The binder, a nanobody, covers a surface of helices, strands and loops on a stress-response A/B barrel domain-containing protein from Actinomycetes. All structures and binding effects here are computed predictions, not measurements.

Target sequence: MTVHMGMLTLVETSTLADRESIRDGLEALVGVVPGLEKADVHFDLGLKDGNAALVFAMTFDSEESWRGYGAHPAHVAVIQERIAPVLASKSFVQIDGPLA

Starting binder: QVQLVESGGGVVQTGDSLMLSCTVSGHTSFIDKVGWFRQTPRKQREFVAAISIGDGSTIYGNSVKGRFTVSRDNAKNMVYLRMNSLKPEDTAVYFCAVFTLMADDPGDPYDYVYWGQGTQVTVSS

Here is the predicted structure of the unmutated complex.
Amino acid sequence: MTVHMGMLTLVETSTLADRESIRDGLEALVGVVPGLEKADVHFDLGLKDGNAALVFAMTFDSEESWRGYGAHPAHVAVIQERIAPVLASKSFVQIDGPLA
Amino acid sequence: QVQLVESGGGVVQTGDSLMLSCTVSGHTSFIDKVGWFRQTPRKQREFVAAISIGDGSTIYGNSVKGRFTVSRDNAKNMVYLRMNSLKPEDTAVYFCAVFTLMADDPGDPYDYVYWGQGTQVTVSS
Repeated sequence: MTVHMGMLTLVETSTLADRESIRDGLEALVGVVPGLEKADVHFDLGLKDGNAALVFAMTFDSEESWRGYGAHPAHVAVIQERIAPVLASKSFVQIDGPLA
Repeated sequence: QVQLVESGGGVVQTGDSLMLSCTVSGHTSFIDKVGWFRQTPRKQREFVAAISIGDGSTIYGNSVKGRFTVSRDNAKNMVYLRMNSLKPEDTAVYFCAVFTLMADDPGDPYDYVYWGQGTQVTVSS
């Protein structure tokens, strides 16, 4: 299994509704994107200034499935409609799964 | 929602120059870069060059560095590939494609979306 993890930093004008929209969009990809088995999205607790706004972990059955995810039309729609309007920065990693 | 169309391909001689154009239309707010790739019938798509729409920074593939220049005209929604000192090895179909704000590796064709149909470049000996 391949886990694609990311932290997104959002613009200061972003709201809780923006974070919820991103989470809902990413979660809805399960069952739509081939080989995407699980989407875990969590919001930062706000315990320190400067933290990313949210973290996601997208679990794929294979590296090949993960390589098809980036260009999948449903994923691109989430990027265009929900992420791009509020995105400030990002950081990604791919690791062996499942997460413990 | 986004469409890319390449133009400017043709048949030229070794040592000639040629400029390709990529017209970008549609909703572009999610685009980080536009990239150029090339493909021959027996090979995978090879990264040629990319340019950031935001700041104009450029990245080049090793085989074209020093010979090709990528540029942009945001007002016209155009990206250009100027190819100098062309060699027979540059013969390929050339494609432009979109690298989104959520993409990671500008050299990886799997990180690109909305590929154009391609334009043929043929360099004669």

Numbering runs sequentially along each chain. Swapped residues are always the binder's, and the residues they contact are the target's. Each mutant is built on, and compared with, the best design so far.

## Mutant 1: T100I/M102L

In CDR3, T100 grazes I79 and K90, while M102 nestles among L8, F56, I79, I83 and F92. The short version: likely much worse binding. No reliable pose emerges. Branched leucine may fit this hydrophobic pocket less well than flexible methionine, though T100I could also contribute.

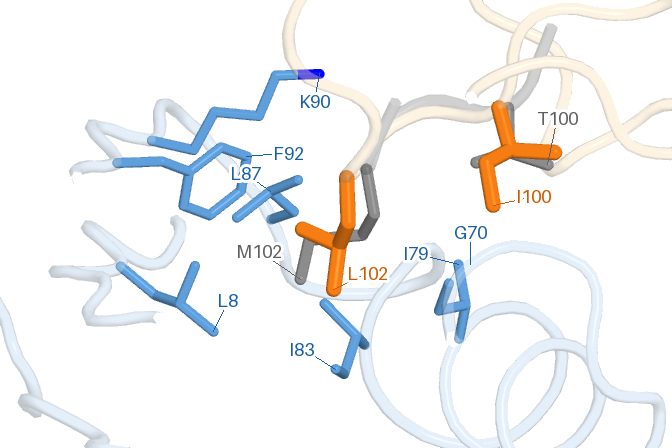
M102L and T100I near target L8, I79, I83 and F92, with old side chains gray, new ones orange and target residues blue. In every panel, a dashed line is a polar contact in that particular model; a bond that most other predictions lack is treated as absent in the text.

## Mutant 2: S29I/A103P

S29 in CDR1 brushes A84, and the backbone of A103 in CDR3 hydrogen-bonds to K90. The modelled variant is seemingly a far weaker binder. Its placement is uncertain; proline may constrain the loop badly.

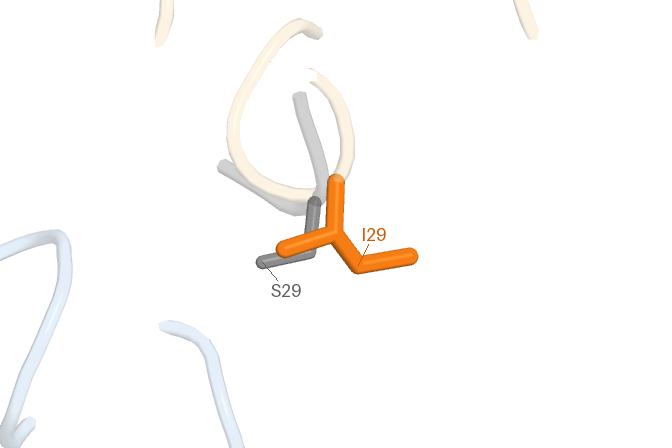
S29I on the earlier design's pose, with no target residue close enough to draw.

## Mutant 3: L101M/D108T/V113W

In CDR3, L101 rests on A84 and its backbone bonds to K90, D108 forms a salt bridge with R67, and V113 meets A71. Predicted affinity decreases sharply, with no dependable pose. Threonine cannot keep the charge pair, and tryptophan may be too bulky.

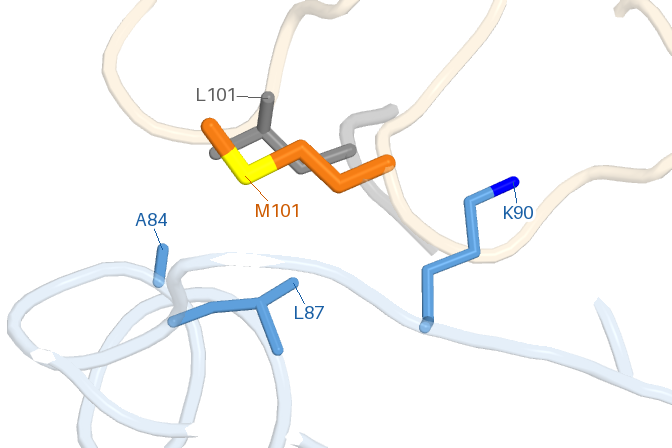
L101M beside target A84, L87 and K90.

## Mutant 4: T100D/M102Q/D104V

T100 skims I79 and K90, M102 fills the pocket, and D104 lies against F92. Relative to the best design so far, computed affinity is greatly lowered. The binder finds no settled position, plausibly because aspartate and glutamine bring charge and polarity to a hydrophobic surface.

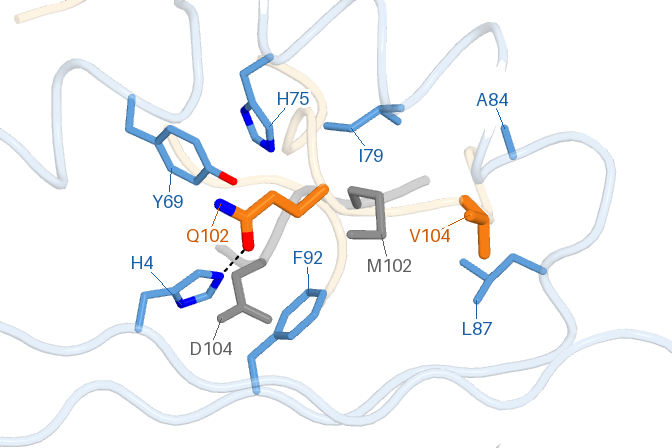
M102Q and D104V near target H4, I79 and F92.

## Mutant 5: D32E/L101V

D32 in CDR1 has no steady partner, while L101 contacts A84 and, through its backbone, K90. In short, likely better binding, and both swaps carry forward.

E32 forms a salt bridge with K90, presumably thanks to its longer reach. V101 keeps the old contacts and adds L87, and binder H27 gains a hydrogen bond to Q80. Either swap could account for the gain.

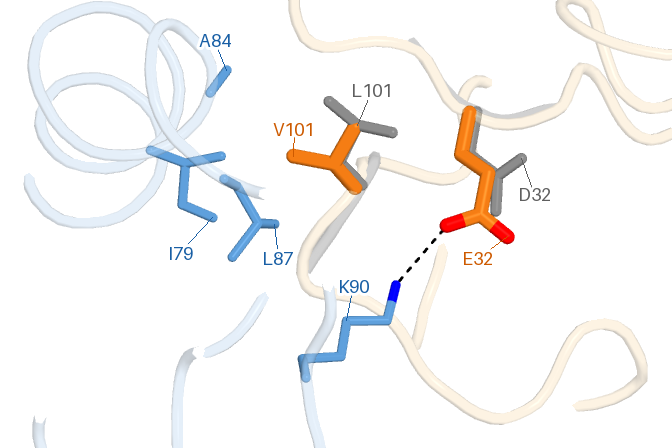
L101V and D32E with target A84, L87 and K90.

## Mutant 6: T100N/D108G/Y110W

T100 lightly touches I79 and K90, D108 pairs with R67, and Y110 in CDR3 leans on R67. In the model, this variant appears a weaker binder.

N100 and binder F30 now pack against I79, but G108 loses the salt bridge, W110 only grazes R67 and A71, and H27 loses its bond. The looser hold on R67 probably outweighs the new packing.

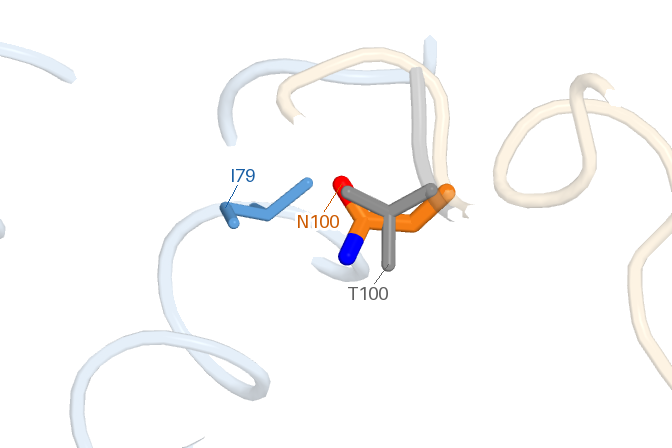
T100N next to target I79.

## Mutant 7: E32G/V101F

E32 pairs with K90; V101 sits against A84 and L87, its backbone bonded to K90. Expected affinity falls steeply, and no convincing complex forms. Glycine removes the charge pair, and phenylalanine may crowd a spot that accommodates valine.

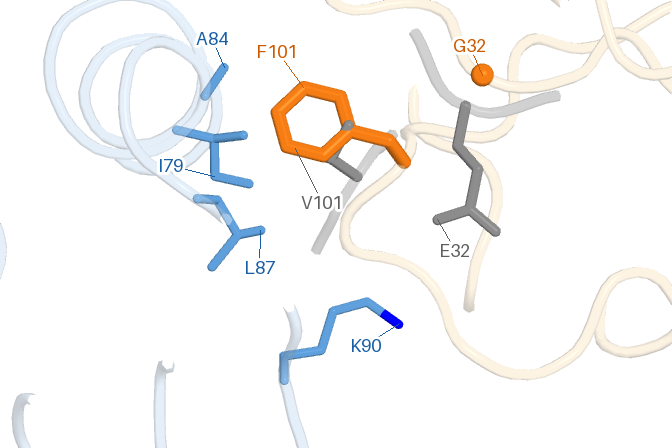
V101F and E32G with target A84, L87 and K90.

## Mutant 8: M102Y/D104W/Y110D

Consider swaps at M102 in the pocket, D104 on F92 and Y110 on R67. Predicted affinity is much lowered.

Y102 keeps the pocket contacts and adds H75, W104 reaches H4 and W66 as well as F92, and binder V113 gains V76. However, D110 hardly touches the target, and the E32–K90 and V101–L87 contacts disappear. The large rings may push the loop out of position.

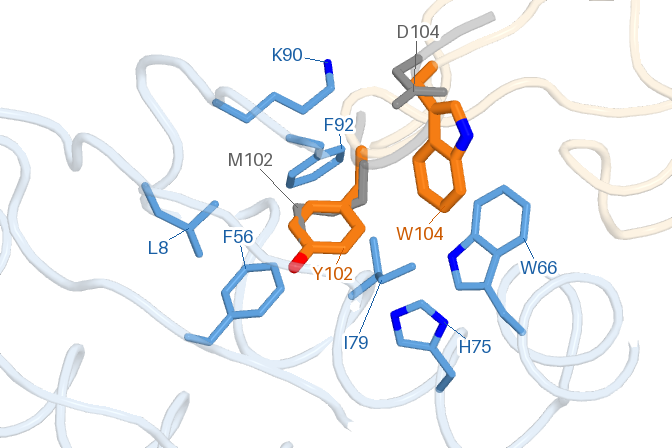
M102Y and D104W among target L8, F56, W66, H75 and F92.

## Mutant 9: F30N/Y110F

F30 in CDR1 lies on Q80, and Y110 on R67. The short version: likely worse binding. Both new residues keep those partners, but binder H27 loses its hydrogen bond to Q80. The smaller asparagine may support CDR1 less well.

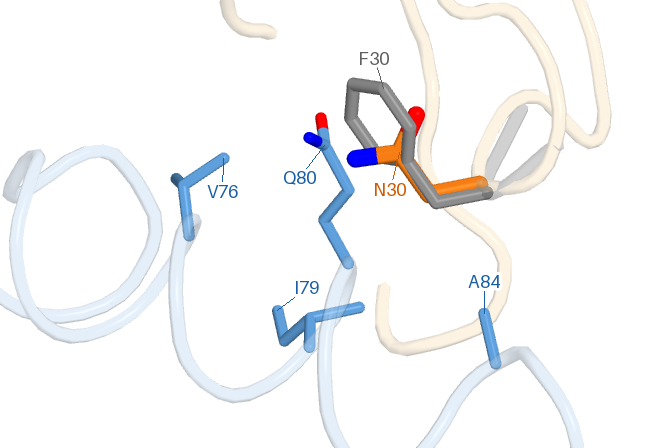
F30N near target V76, I79, Q80 and A84.

## Mutant 10: D104S/Y114W

D104 contacts F92, and Y114 in CDR3 covers V76. The modelled variant seems to bind more weakly. S104 only brushes F92, suggesting serine is too short, while W114 finds no new partner for its extra bulk.

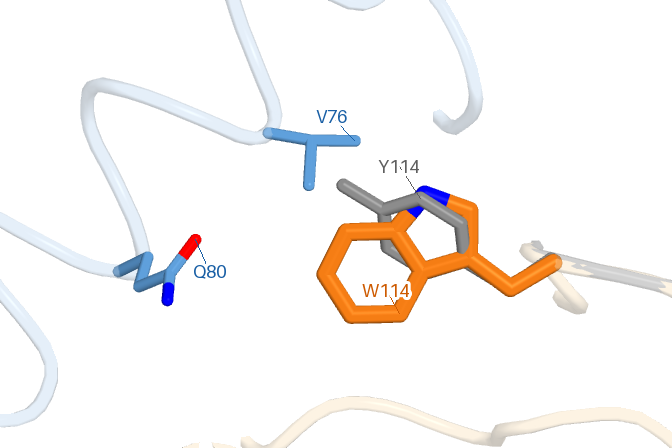
Y114W beside target V76 and Q80.

## Mutant 11: D55S/D104E/V113A

D55 in CDR2 makes no lasting contact, D104 rests on F92, and V113 on A71. Computed affinity increases, and all three swaps are kept.

E104 stays on F92 and adds a hydrogen bond to Q94, although binder A103 loses its backbone bond to K90. S55 remains without a partner, and A113 still meets A71. Glutamate's added length is a plausible explanation, but it is not tested alone.

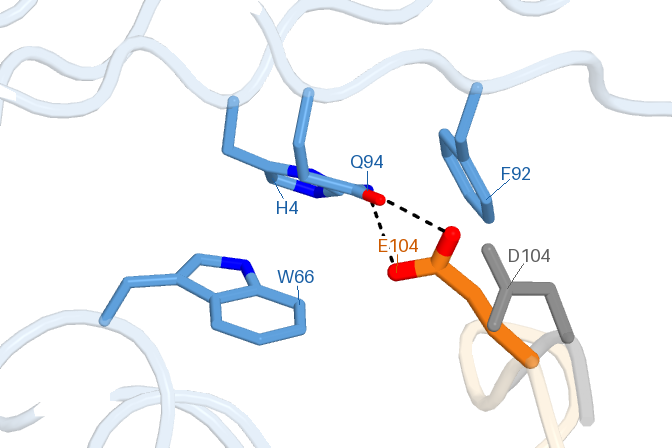
D104E with target H4, W66, F92 and Q94.

## Mutant 12: S29W/M102Y/E104H

S29 grazes A84, M102 occupies the pocket, and E104 engages F92 and Q94. Against the best design so far, expected affinity is sharply lowered. No trustworthy pose results, perhaps because the interface cannot absorb so many rings.

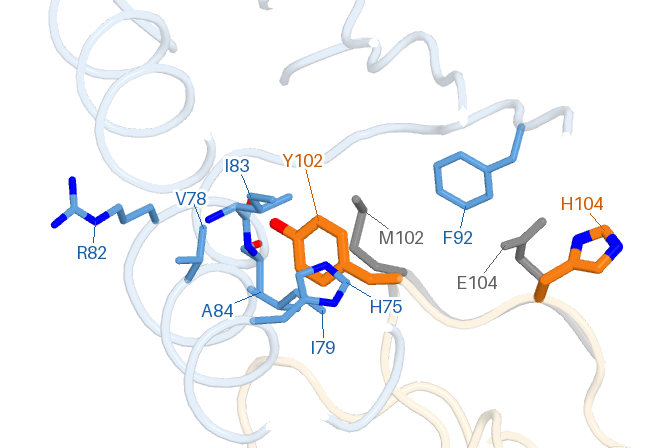
M102Y and E104H on the earlier design's pose, near target H75, I79, I83 and F92.

## Mutant 13: S29G/E104W/Y110R

S29 skims A84, E104 contacts F92 and Q94, and Y110 lies along R67. In brief, likely worse binding.

G29 still skims A84, R110 stays on R67, and binder T100 settles against I79. W104 keeps F92 but loses the Q94 bond, and binder Y114 leaves V76. Those losses may explain the decline.

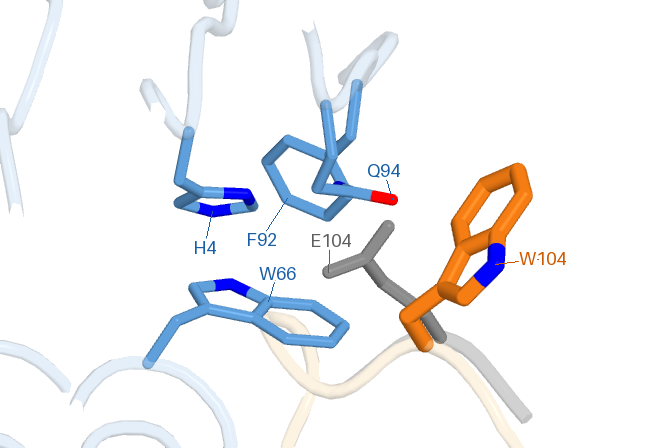
E104W with target H4, W66, F92 and Q94.

## Mutant 14: T100I/M102L/A113I

T100 brushes V76 and I79, M102 sits in the pocket, and A113 meets A71. Modelled with the target, this variant looks a far weaker binder. As in mutant 1, no reliable pose emerges, which casts suspicion on the shared T100I/M102L pair.

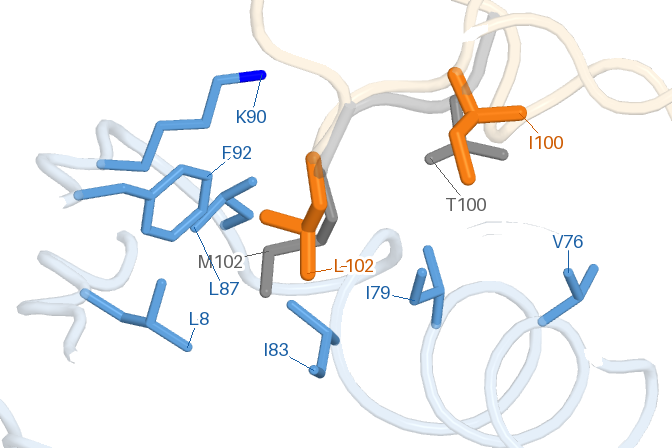
M102L and T100I near target L8, V76, I79, I83 and F92.

## Mutant 15: E104Q/Y110R/Y114F

E104 engages F92 and Q94, Y110 leans on R67, and Y114 covers V76. Predicted affinity rises, and these swaps carry forward.

Q104 keeps both partners, so the Q94 bond apparently needs no charge. R110 stays on R67 and forms a salt bridge with E64, while F114 spans V76 and Q80. Y110R makes no such bridge in mutant 13, so its value may depend on the accompanying swaps.

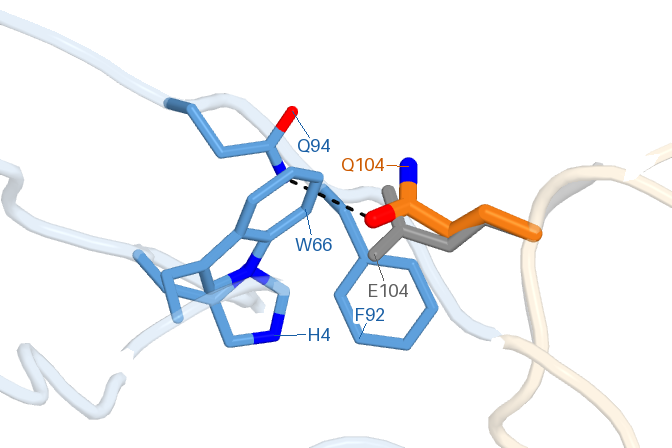
E104Q with target H4, W66, F92 and Q94.

## Mutant 16: S52N/M102L/Q104E

Consider S52 in CDR2, which has no steady partner, along with M102 in the pocket and Q104 on F92 and Q94. With these swaps, computed affinity is greatly lowered.

N52 gains no partner, and E104 keeps both contacts. L102 touches I79, I83, K90 and F92 but no longer reaches L8 or F56. An incompletely filled pocket is the likeliest cause.

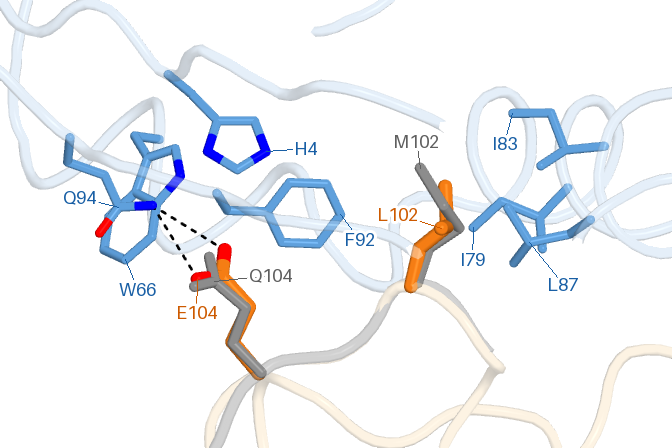
M102L and Q104E near target I79, I83, F92 and Q94.

## Mutant 17: E32Q/V101W/F114Y

E32 pairs with K90, V101 contacts A84, L87 and K90, and F114 lies across V76 and Q80. The short version: likely much worse binding, with no settled pose. This echoes mutant 7, which also combines a lost charge at 32 with a large ring at 101.

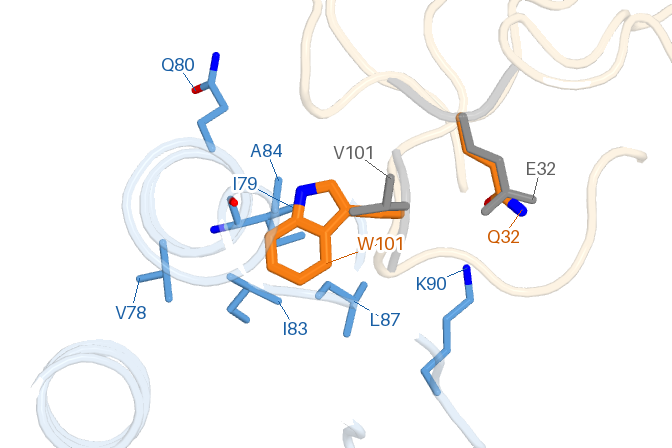
V101W and E32Q on the earlier design's pose, near target A84, L87 and K90.

## Mutant 18: H27T/F30Y/M102R

H27 in CDR1 now has no steady contact, F30 rests on Q80, and M102 fills the pocket. The modelled variant is seemingly a much weaker binder. It cannot be placed with confidence; burying arginine's charge among hydrophobic residues would probably be costly.

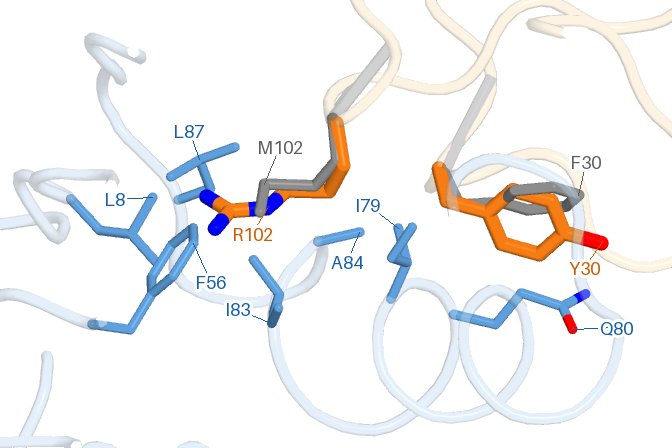
M102R and F30Y on the earlier design's pose, near target L8, F56, I79, Q80 and I83.

## What the target favors

The best design overall is mutant 15, carrying D32E/D55S/L101V/D104Q/Y110R/V113A/Y114F. It has a confidently modelled interface and is predicted to bind far better than the start.

Final binder: QVQLVESGGGVVQTGDSLMLSCTVSGHTSFIEKVGWFRQTPRKQREFVAAISIGSGSTIYGNSVKGRFTVSRDNAKNMVYLRMNSLKPEDTAVYFCAVFTVMAQDPGDPRDYAFWGQGTQVTVSS

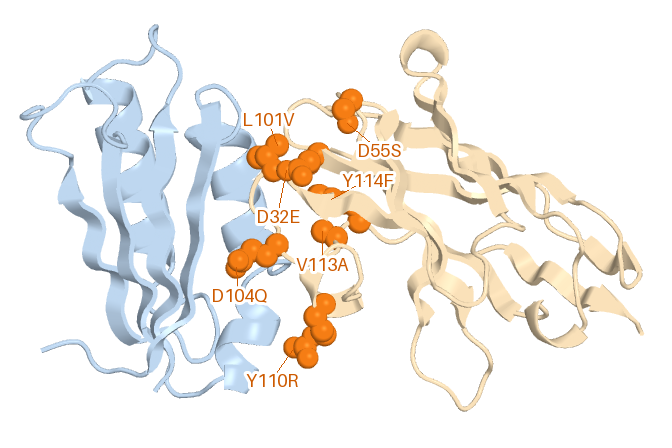
The whole final complex, target pale blue and binder pale orange, with side chains that differ from the start as orange spheres.

The predictions favor a flexible, hydrophobic methionine at binder position 102, reaching into the target pocket of L8, F56, I79, I83 and F92. Beside it, they favor compact valine at 101 against A84 and L87, threonine at 100 against I79, and glutamine at 104, long enough to lie on F92 and hydrogen-bond to Q94. Phenylalanines at 30 and 114 cover Q80, the latter also V76. Complementary charges complete the interface: binder E32 with target K90, D108 with R67, and R110 with E64.

The predictions argue against replacing M102, placing large rings at 101 or 104, shortening 104, or removing the acids at 32 and 108. Because every mutant combines swaps, these preferences for individual positions remain inferences.